A glutamate on one helix, flanked by small alanines and lying near a tryptophan, marks this site on a HemN C-terminal domain-containing protein from Actinomycetota. The binder is an antibody Fv. Every structure and effect described here is computed, and none has been confirmed by experiment.

Target: MDSEVLSAEQIESERIMLEIRLPSGIAKSTLSNASLARLESYVAGGQLSAQKWEAGDISLTQSGRLMADRIVREILL

Starting Fv: VH: EVQLVESGGGLVQPGGSLRLSCAASGFTFSSHPMSWVRQAPGKGLEWVSLILTSGITYYADSVKGRFIISRDNSKNTLYLQMNSLRAEDTAVYYCAREVYSMGIDVWGQGTTVTVSS VL: DIQLTQSPSFLSASVGDRVTITCRASQGIDDDLAWYQQKPGKAPKLLIYGASSLQSGVPSRFSGSGSGTEFKLTISSLQPEDFATYYCQQYYMASPTTFGQGTRLEIK

Predicted starting complex, target first:
Amino acid sequence: MDSEVLSAEQIESERIMLEIRLPSGIAKSTLSNASLARLESYVAGGQLSAQKWEAGDISLTQSGRLMADRIVREILL
Amino acid sequence: EVQLVESGGGLVQPGGSLRLSCAASGFTFSSHPMSWVRQAPGKGLEWVSLILTSGITYYADSVKGRFIISRDNSKNTLYLQMNSLRAEDTAVYYCAREVYSMGIDVWGQGTTVTVSS
Amino acid sequence: DIQLTQSPSFLSASVGDRVTITCRASQGIDDDLAWYQQKPGKAPKLLIYGASSLQSGVPSRFSGSGSGTEFKLTISSLQPEDFATYYCQQYYMASPTTFGQGTRLEIK
């Protein structure tokens, strides 16, 4: 397998891209307040699970899966 | 006890303005999205506006450009500035606490706005 | 926007009756549906959230069911204090949230 040395920023980006698609999602405690503020509109719009958000996690709804790449970009800003 | 108390309603002529206030107590105000919901006499409930904890705002099409929702977390107060009022805006206006997983779990008592010549 | 349609719009019933009110959504909303009771001159009161979860302090004769697009509120044995108007609300999308048109329940 070919591998590359990844910067800390690239490792974090790959973690987020992987984890947002997992059933467990991403813990809010691992994200900045700025990222969380950017994500709140996706909860209001139905793309992030309201139940998981209240429980401390970022998890896509079915409709949110269509916006996964955009949501990942909001986290990484 | 969680309480929401609206004020600022009254009688106003078409084209006039009013500012509604909602004093919140008994909970961490800054942690909740907040909304205004209105009810015209003898009619159903109509969502008017929402403000998120982040400060992002949303408006019903019927009020967009005329109404401004805001919050002051240091005063535990939600506001609705209503401009260019129309007869169709006549309603009881309710302050509402949102919980994303439950909808609206706390309502204020409402304040009445009457727009009439 | 997600439209909610309640049926019936008006219901006359006697104390002790079992009643059911239906709410239909114009698209799937999972279980993000709430039911409210409103008495004349009063603010609405949350009864049911998550389609079937009973809010604290609400009598157990109230129950909710359904998912997706069809939901029901059932009162198993009407009491005098249950005569009111009932609204459903979807919060799948909070911007905008939407309400059913209401069901007025009166004493026969």

Numbering runs sequentially along each chain. Antibody residues are marked heavy or light, and all others belong to the target. In the starting model, CDR-H2 meets Glu40, CDR-H3 reaches across to Trp53 and Glu54, and CDR-L3 lies against Ala44 and Gly45. Each step mutates the baseline, meaning the best design so far.

Step 1 puts proline in place of heavy Tyr100, histidine in place of light Tyr92 and alanine in place of light Ser95. Predicted binding is far lower, with no reliable pose. Heavy Tyr100 hydrogen-bonds to Glu40 and lies against Val43, Ala44, Ala50, Trp53 and Glu54, while the two light residues only graze the target. Proline probably cannot cover that surface, though the three mutations are not separated.

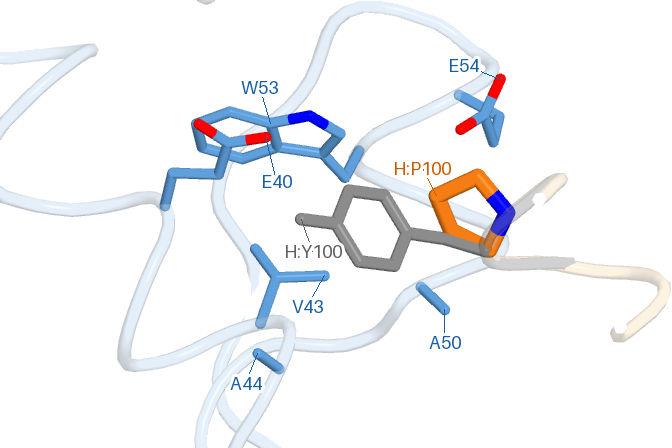
Proline in place of heavy Tyr100, overlaid on the baseline pose near Glu40 and Trp53, with the old side chain gray, the new one orange and the target blue. Dashes in these pictures mark polar contacts in a single prediction; a bond that most other predictions lack is treated as absent in the text.

Step 2 has phenylalanine in place of light Tyr92 and methionine in place of light Ala94. The prediction places it above the baseline. Light Phe92 still brushes Gly45, Gly46 and Ser63, and now also Val43 and Ala44. Light Met94 keeps the backbone hydrogen bond and packing with Ala44. Such similar contacts hardly explain the gain. Both mutations carry forward.

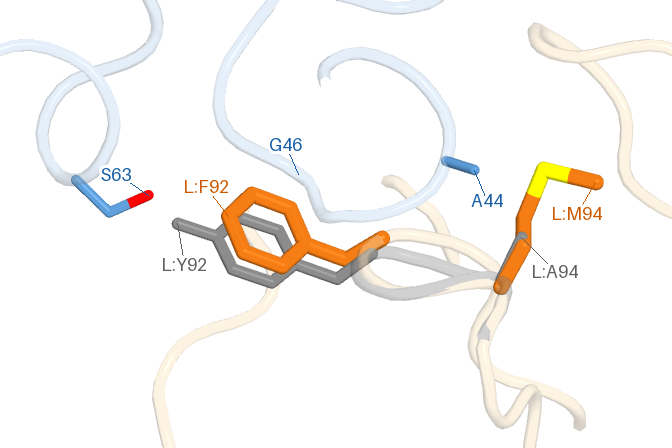
Phenylalanine in place of light Tyr92 and methionine in place of light Ala94, beside Ala44, Gly46 and Ser63.

In step 3, the predicted effect of glutamine in place of heavy Leu52, leucine in place of light Phe92 and phenylalanine in place of light Met93 is a large reduction. No dependable pose emerges. Heavy Leu52 rests on Glu40 and Ala44, a spot that may suit a nonpolar side chain better than an amide. The two light residues have only faint contacts to lose.

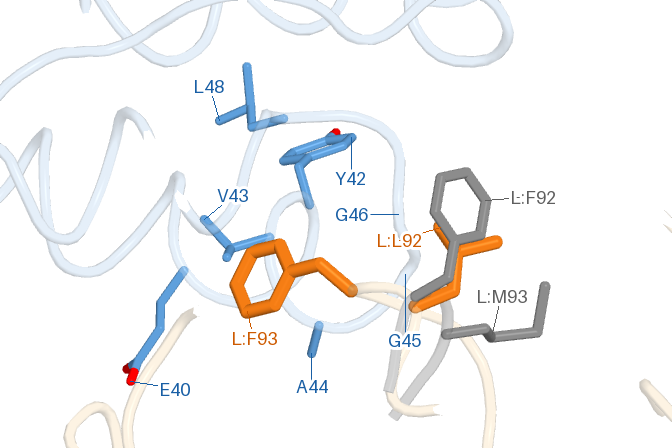
Leucine in place of light Phe92 and phenylalanine in place of light Met93, overlaid near Ala44, Gly45 and Gly46.

Step 4 looks at serine in place of heavy Val99 and alanine in place of light Met94. The predicted call is much weaker binding, with the placement uncertain. Heavy Val99 only skims Glu54, and alanine at light 94 bonds to Ala44 in the starting design, so the contacts leave the size of the drop unexplained.

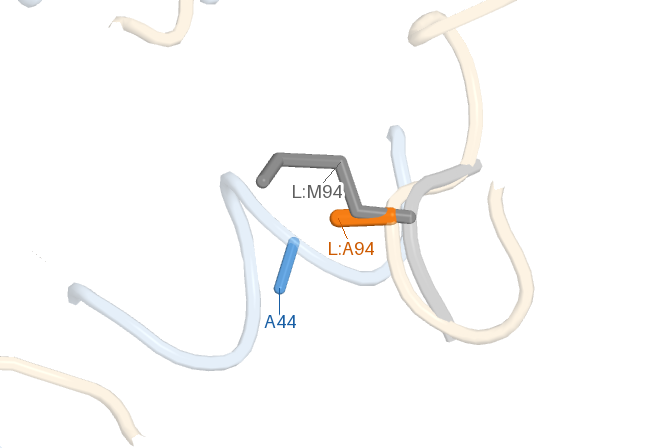
Alanine in place of light Met94, next to Ala44.

For step 5, with arginine in place of heavy Thr53, glutamate in place of heavy Tyr58 and isoleucine in place of light Ser95, modelled binding is far lower and the pose unresolved. Heavy Thr53 hydrogen-bonds to Glu40 through both backbone and side chain, whereas the other two make glancing contacts near Ala44. Arginine complements the charge of Glu40 but may be too long to reproduce that close fit.

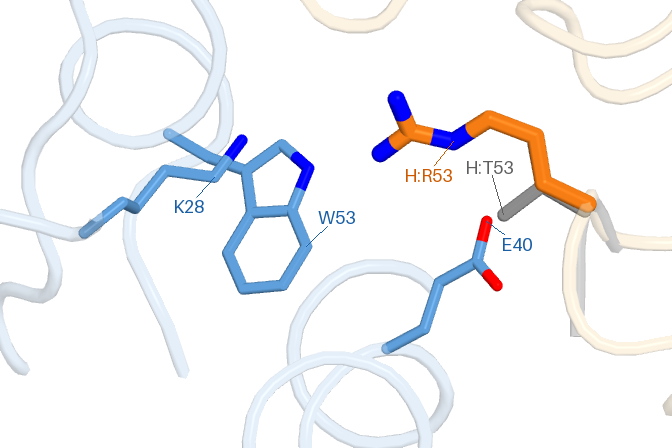
Arginine in place of heavy Thr53, overlaid near Lys28, Glu40 and Trp53.

Step 6 brings tyrosine in place of heavy Thr53, glutamine in place of light Phe92 and threonine in place of light Met93. The prediction puts it well below the baseline, without a trustworthy pose. Tyrosine keeps a hydroxyl but holds it much farther from the backbone, which could break the grip on Glu40. The light mutations, at loosely touching positions, may also contribute.

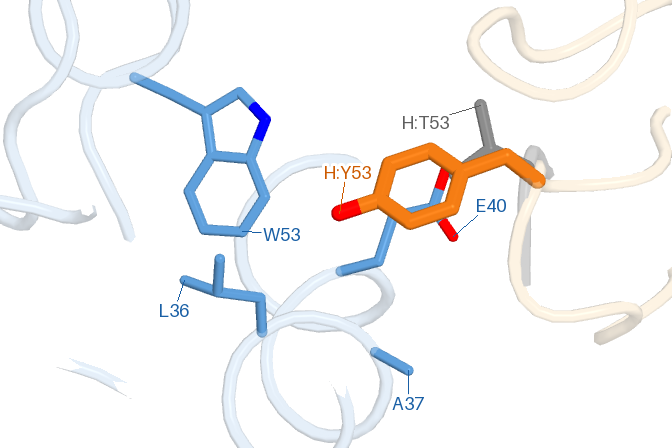
Tyrosine in place of heavy Thr53, among Leu36, Ala37, Glu40 and Trp53.

In step 7, the computed effect of phenylalanine in place of heavy Leu52 and glycine in place of heavy Ser54 is a steep reduction, and the Fv finds no clear position. Heavy Ser54 touches Ala37 and hydrogen-bonds to Glu40. Glycine may loosen that turn, or the larger ring at heavy 52 may crowd the helix.

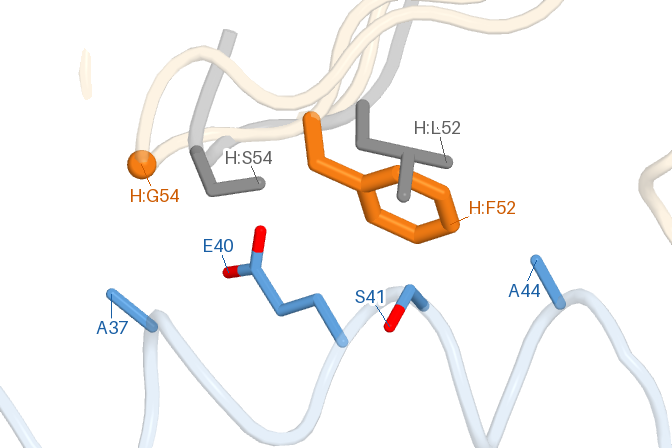
Phenylalanine in place of heavy Leu52 and glycine in place of heavy Ser54, facing Ala37, Glu40, Ser41 and Ala44.

Step 8 tries phenylalanine in place of light Ser95, and the predicted call is enhanced binding. Where serine only grazes Ala44 and Gly45, the ring packs against both. Residues this small leave the helix surface open, which plausibly suits a flat nonpolar side chain. Light Phe92 also gains a backbone hydrogen bond with Gly46, and heavy Tyr100 gains packing on Ala44. This becomes the baseline.

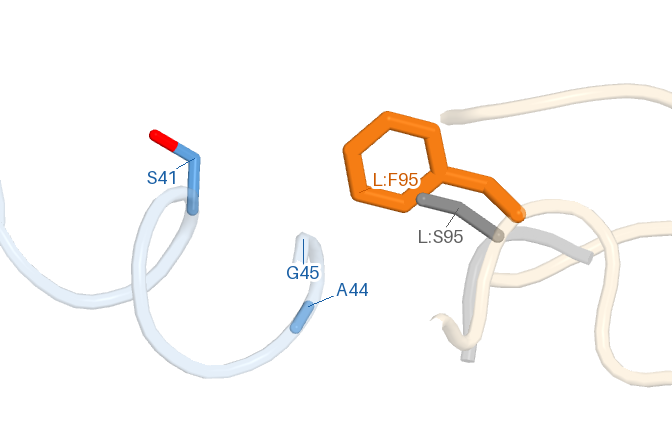
Phenylalanine in place of light Ser95, beside Ser41, Ala44 and Gly45.

For step 9, with tyrosine in place of heavy Leu52, methionine in place of heavy Thr53 and glycine in place of heavy Val99, expected binding is much lower and no pose is convincing. Heavy Leu52 now sits against Glu40 and Ser41, where a ring may not fit, and methionine lacks the threonine hydroxyl that bonds to Glu40. Glycine could also slacken CDR-H3.

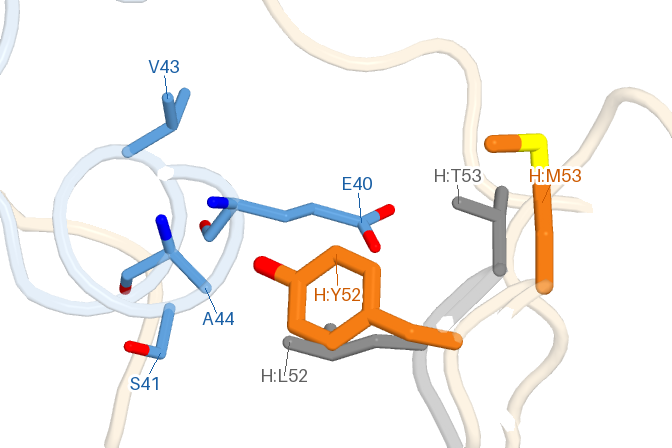
Tyrosine in place of heavy Leu52 and methionine in place of heavy Thr53, overlaid near Glu40, Ser41 and Ala44.

Step 10 has phenylalanine in place of heavy Tyr100. The prediction ranks it far below the baseline and gives no firm pose. Only the hydroxyl is removed, and with it the side chain's means of hydrogen-bonding to Glu40. That bond appears to matter in this baseline, with its particular CDR-H2 sequence.

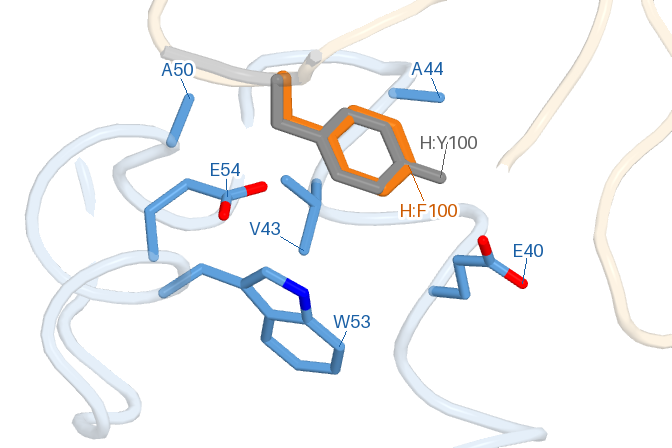
Phenylalanine in place of heavy Tyr100, overlaid near Glu40, Val43, Trp53 and Glu54.

In step 11, the predicted effect of glycine in place of heavy Leu52, lysine in place of heavy Tyr100 and serine in place of light Asp32 is a large reduction, leaving the pose in doubt. Light Asp32 only just reaches Gln51, so the likelier cause is removing both the leucine against Glu40 and Ser41 and the ring between Val43 and Trp53.

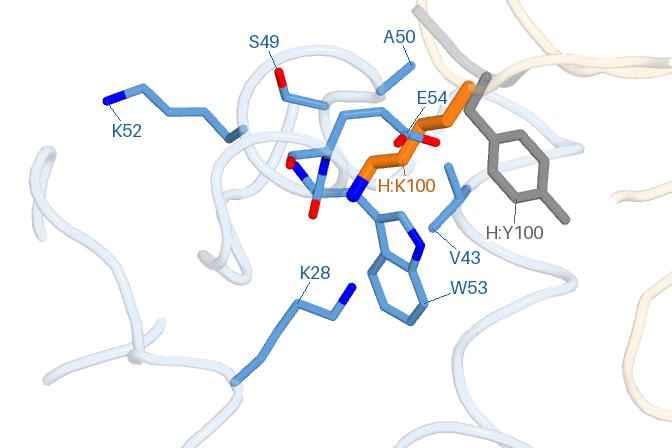
Lysine in place of heavy Tyr100, overlaid near Val43, Ala50, Trp53 and Glu54.

Step 12 looks at arginine in place of heavy Pro33 and phenylalanine in place of light Met94. The predicted call is sharply reduced binding, with no settled arrangement. Heavy Pro33 is at the fringe of Glu40, and light Met94 holds Ala44 by a backbone bond and packing. Either bulky replacement might disturb its loop.

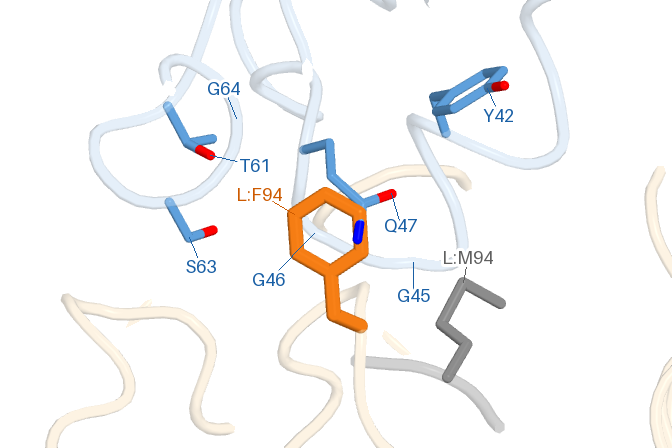
Phenylalanine in place of light Met94, overlaid near Gly45, Gly46, Thr61 and Ser63.

For step 13, with glutamine in place of heavy Ile56, lysine in place of heavy Ser101 and asparagine in place of light Phe92, computed binding is far lower and the pose unreliable. Heavy Ile56 scarcely meets Ser41, but heavy Ser101 fits against Gln51 and Glu54, where lysine may lack room. Asparagine also gives up the ring of the residue that lies on Gly46.

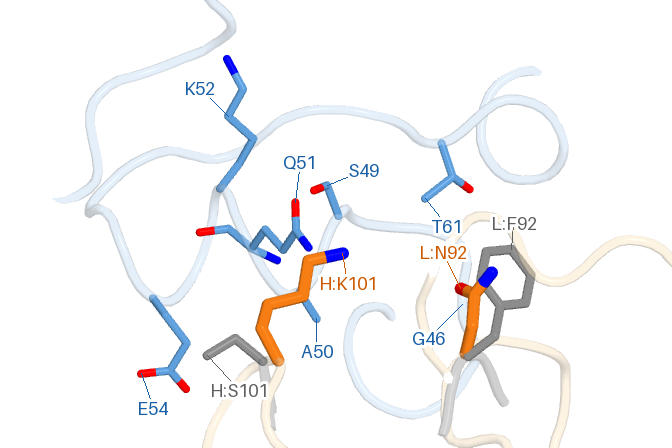
Asparagine in place of light Phe92 and lysine in place of heavy Ser101, overlaid near Gly46, Gln51 and Glu54.

Step 14 puts histidine in place of heavy Thr53 and arginine in place of heavy Tyr100. Modelling places it far below the baseline, with no credible pose. Both original side chains hydrogen-bond to Glu40. Positive charge near Glu40 and Glu54 seems not to make up for the altered shapes.

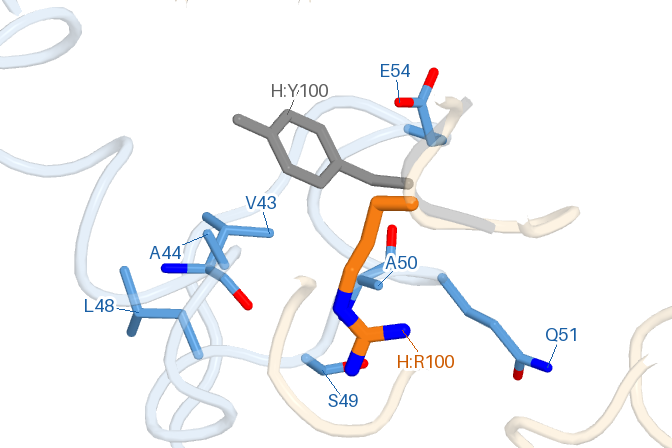
Arginine in place of heavy Tyr100, overlaid near Val43, Ala50, Gln51 and Glu54.

In step 15, the predicted effect of alanine in place of heavy Ser54, valine in place of heavy Ile56 and phenylalanine in place of heavy Tyr100 is an improvement. Heavy Ala54 and Phe100 each lose a side-chain hydrogen bond to Glu40. However, the alanine keeps its backbone bond to Glu40 and its contact with Ala37, and the ring keeps its packing and the backbone bond to Glu54. Heavy Val56 still grazes Ser41, to which heavy Tyr58 gains a hydrogen bond.

The same phenylalanine fares badly alone in step 10, so one or both CDR-H2 mutations apparently change what heavy 100 needs, perhaps by letting that loop settle differently. All three carry forward.

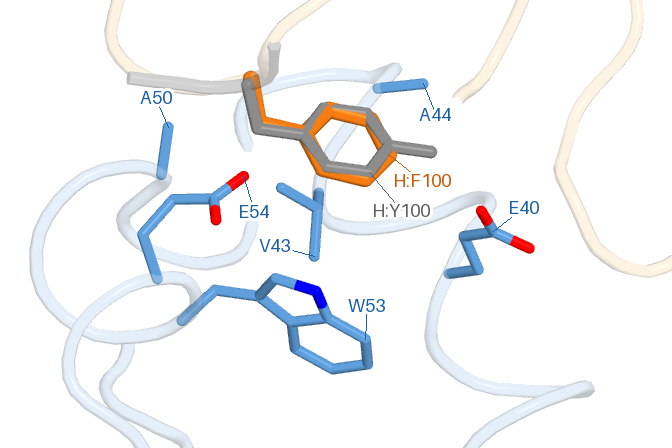
Phenylalanine in place of heavy Tyr100, among Glu40, Val43, Ala44, Ala50, Trp53 and Glu54.

Step 16 tries lysine in place of heavy Met102 and arginine in place of light Pro96. The predicted call is much weaker binding. Neither position touches the target consistently before or after, yet light Phe92 loses its packing on Gly46. The effect is probably indirect, with the new charges unsettling the loops.

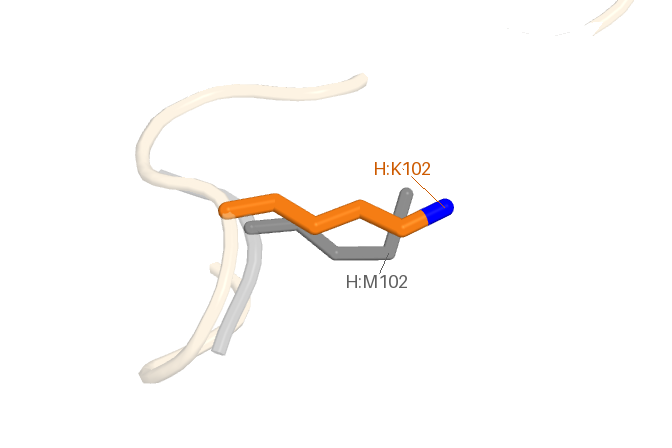
Lysine in place of heavy Met102, with no target residue close enough to be drawn.

The best design overall is that of step 15, which combines heavy Ala54, Val56 and Phe100 with light Phe92, Met94 and Phe95. It is predicted to bind far better than the start, with moderate confidence in its interface.

Final Fv: VH: EVQLVESGGGLVQPGGSLRLSCAASGFTFSSHPMSWVRQAPGKGLEWVSLILTAGVTYYADSVKGRFIISRDNSKNTLYLQMNSLRAEDTAVYYCAREVFSMGIDVWGQGTTVTVSS VL: DIQLTQSPSFLSASVGDRVTITCRASQGIDDDLAWYQQKPGKAPKLLIYGASSLQSGVPSRFSGSGSGTEFKLTISSLQPEDFATYYCQQYFMMFPTTFGQGTRLEIK

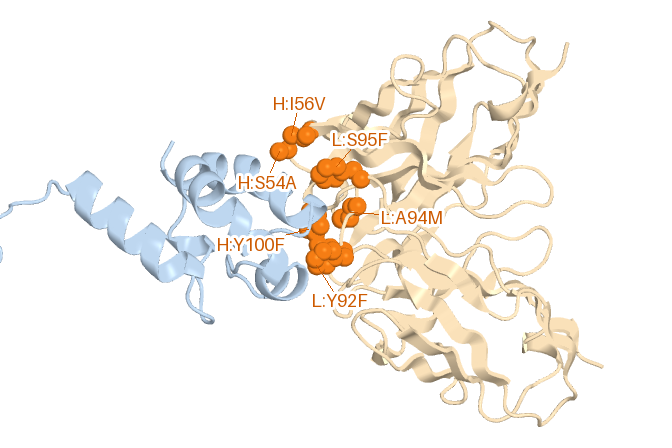
The whole final complex, with the target pale blue, the Fv pale orange and the side chains that differ from the start as orange spheres.

For this target, the predictions favor a compact CDR-H2 against Glu40: leucine at heavy 52 for packing, threonine at heavy 53 for hydrogen bonds, and a small residue at heavy 54 whose backbone reaches the glutamate. Heavy 100 calls for an aromatic ring across Val43, Ala44, Ala50 and Trp53, with phenylalanine favored only alongside the heavy 54 and 56 mutations. Around these, heavy Tyr58 bonds to Ser41, small heavy Ser101 fits against Gln51 and Glu54, and light Asp32 bonds to Gln51.

On CDR-L3, the predictions favor nonpolar side chains and backbone hydrogen bonds: light Phe92 at Gly46 and Thr61, light Met94 at Ala44, and above all light Phe95 over Ala44 and Gly45, the only gain traced to a single mutation. They disfavor bulk at heavy 52 and 53, loss of the ring at heavy 100, and added lysine or arginine, despite the site's glutamates. Those warnings come from combined mutations, so they apply less surely to any one position.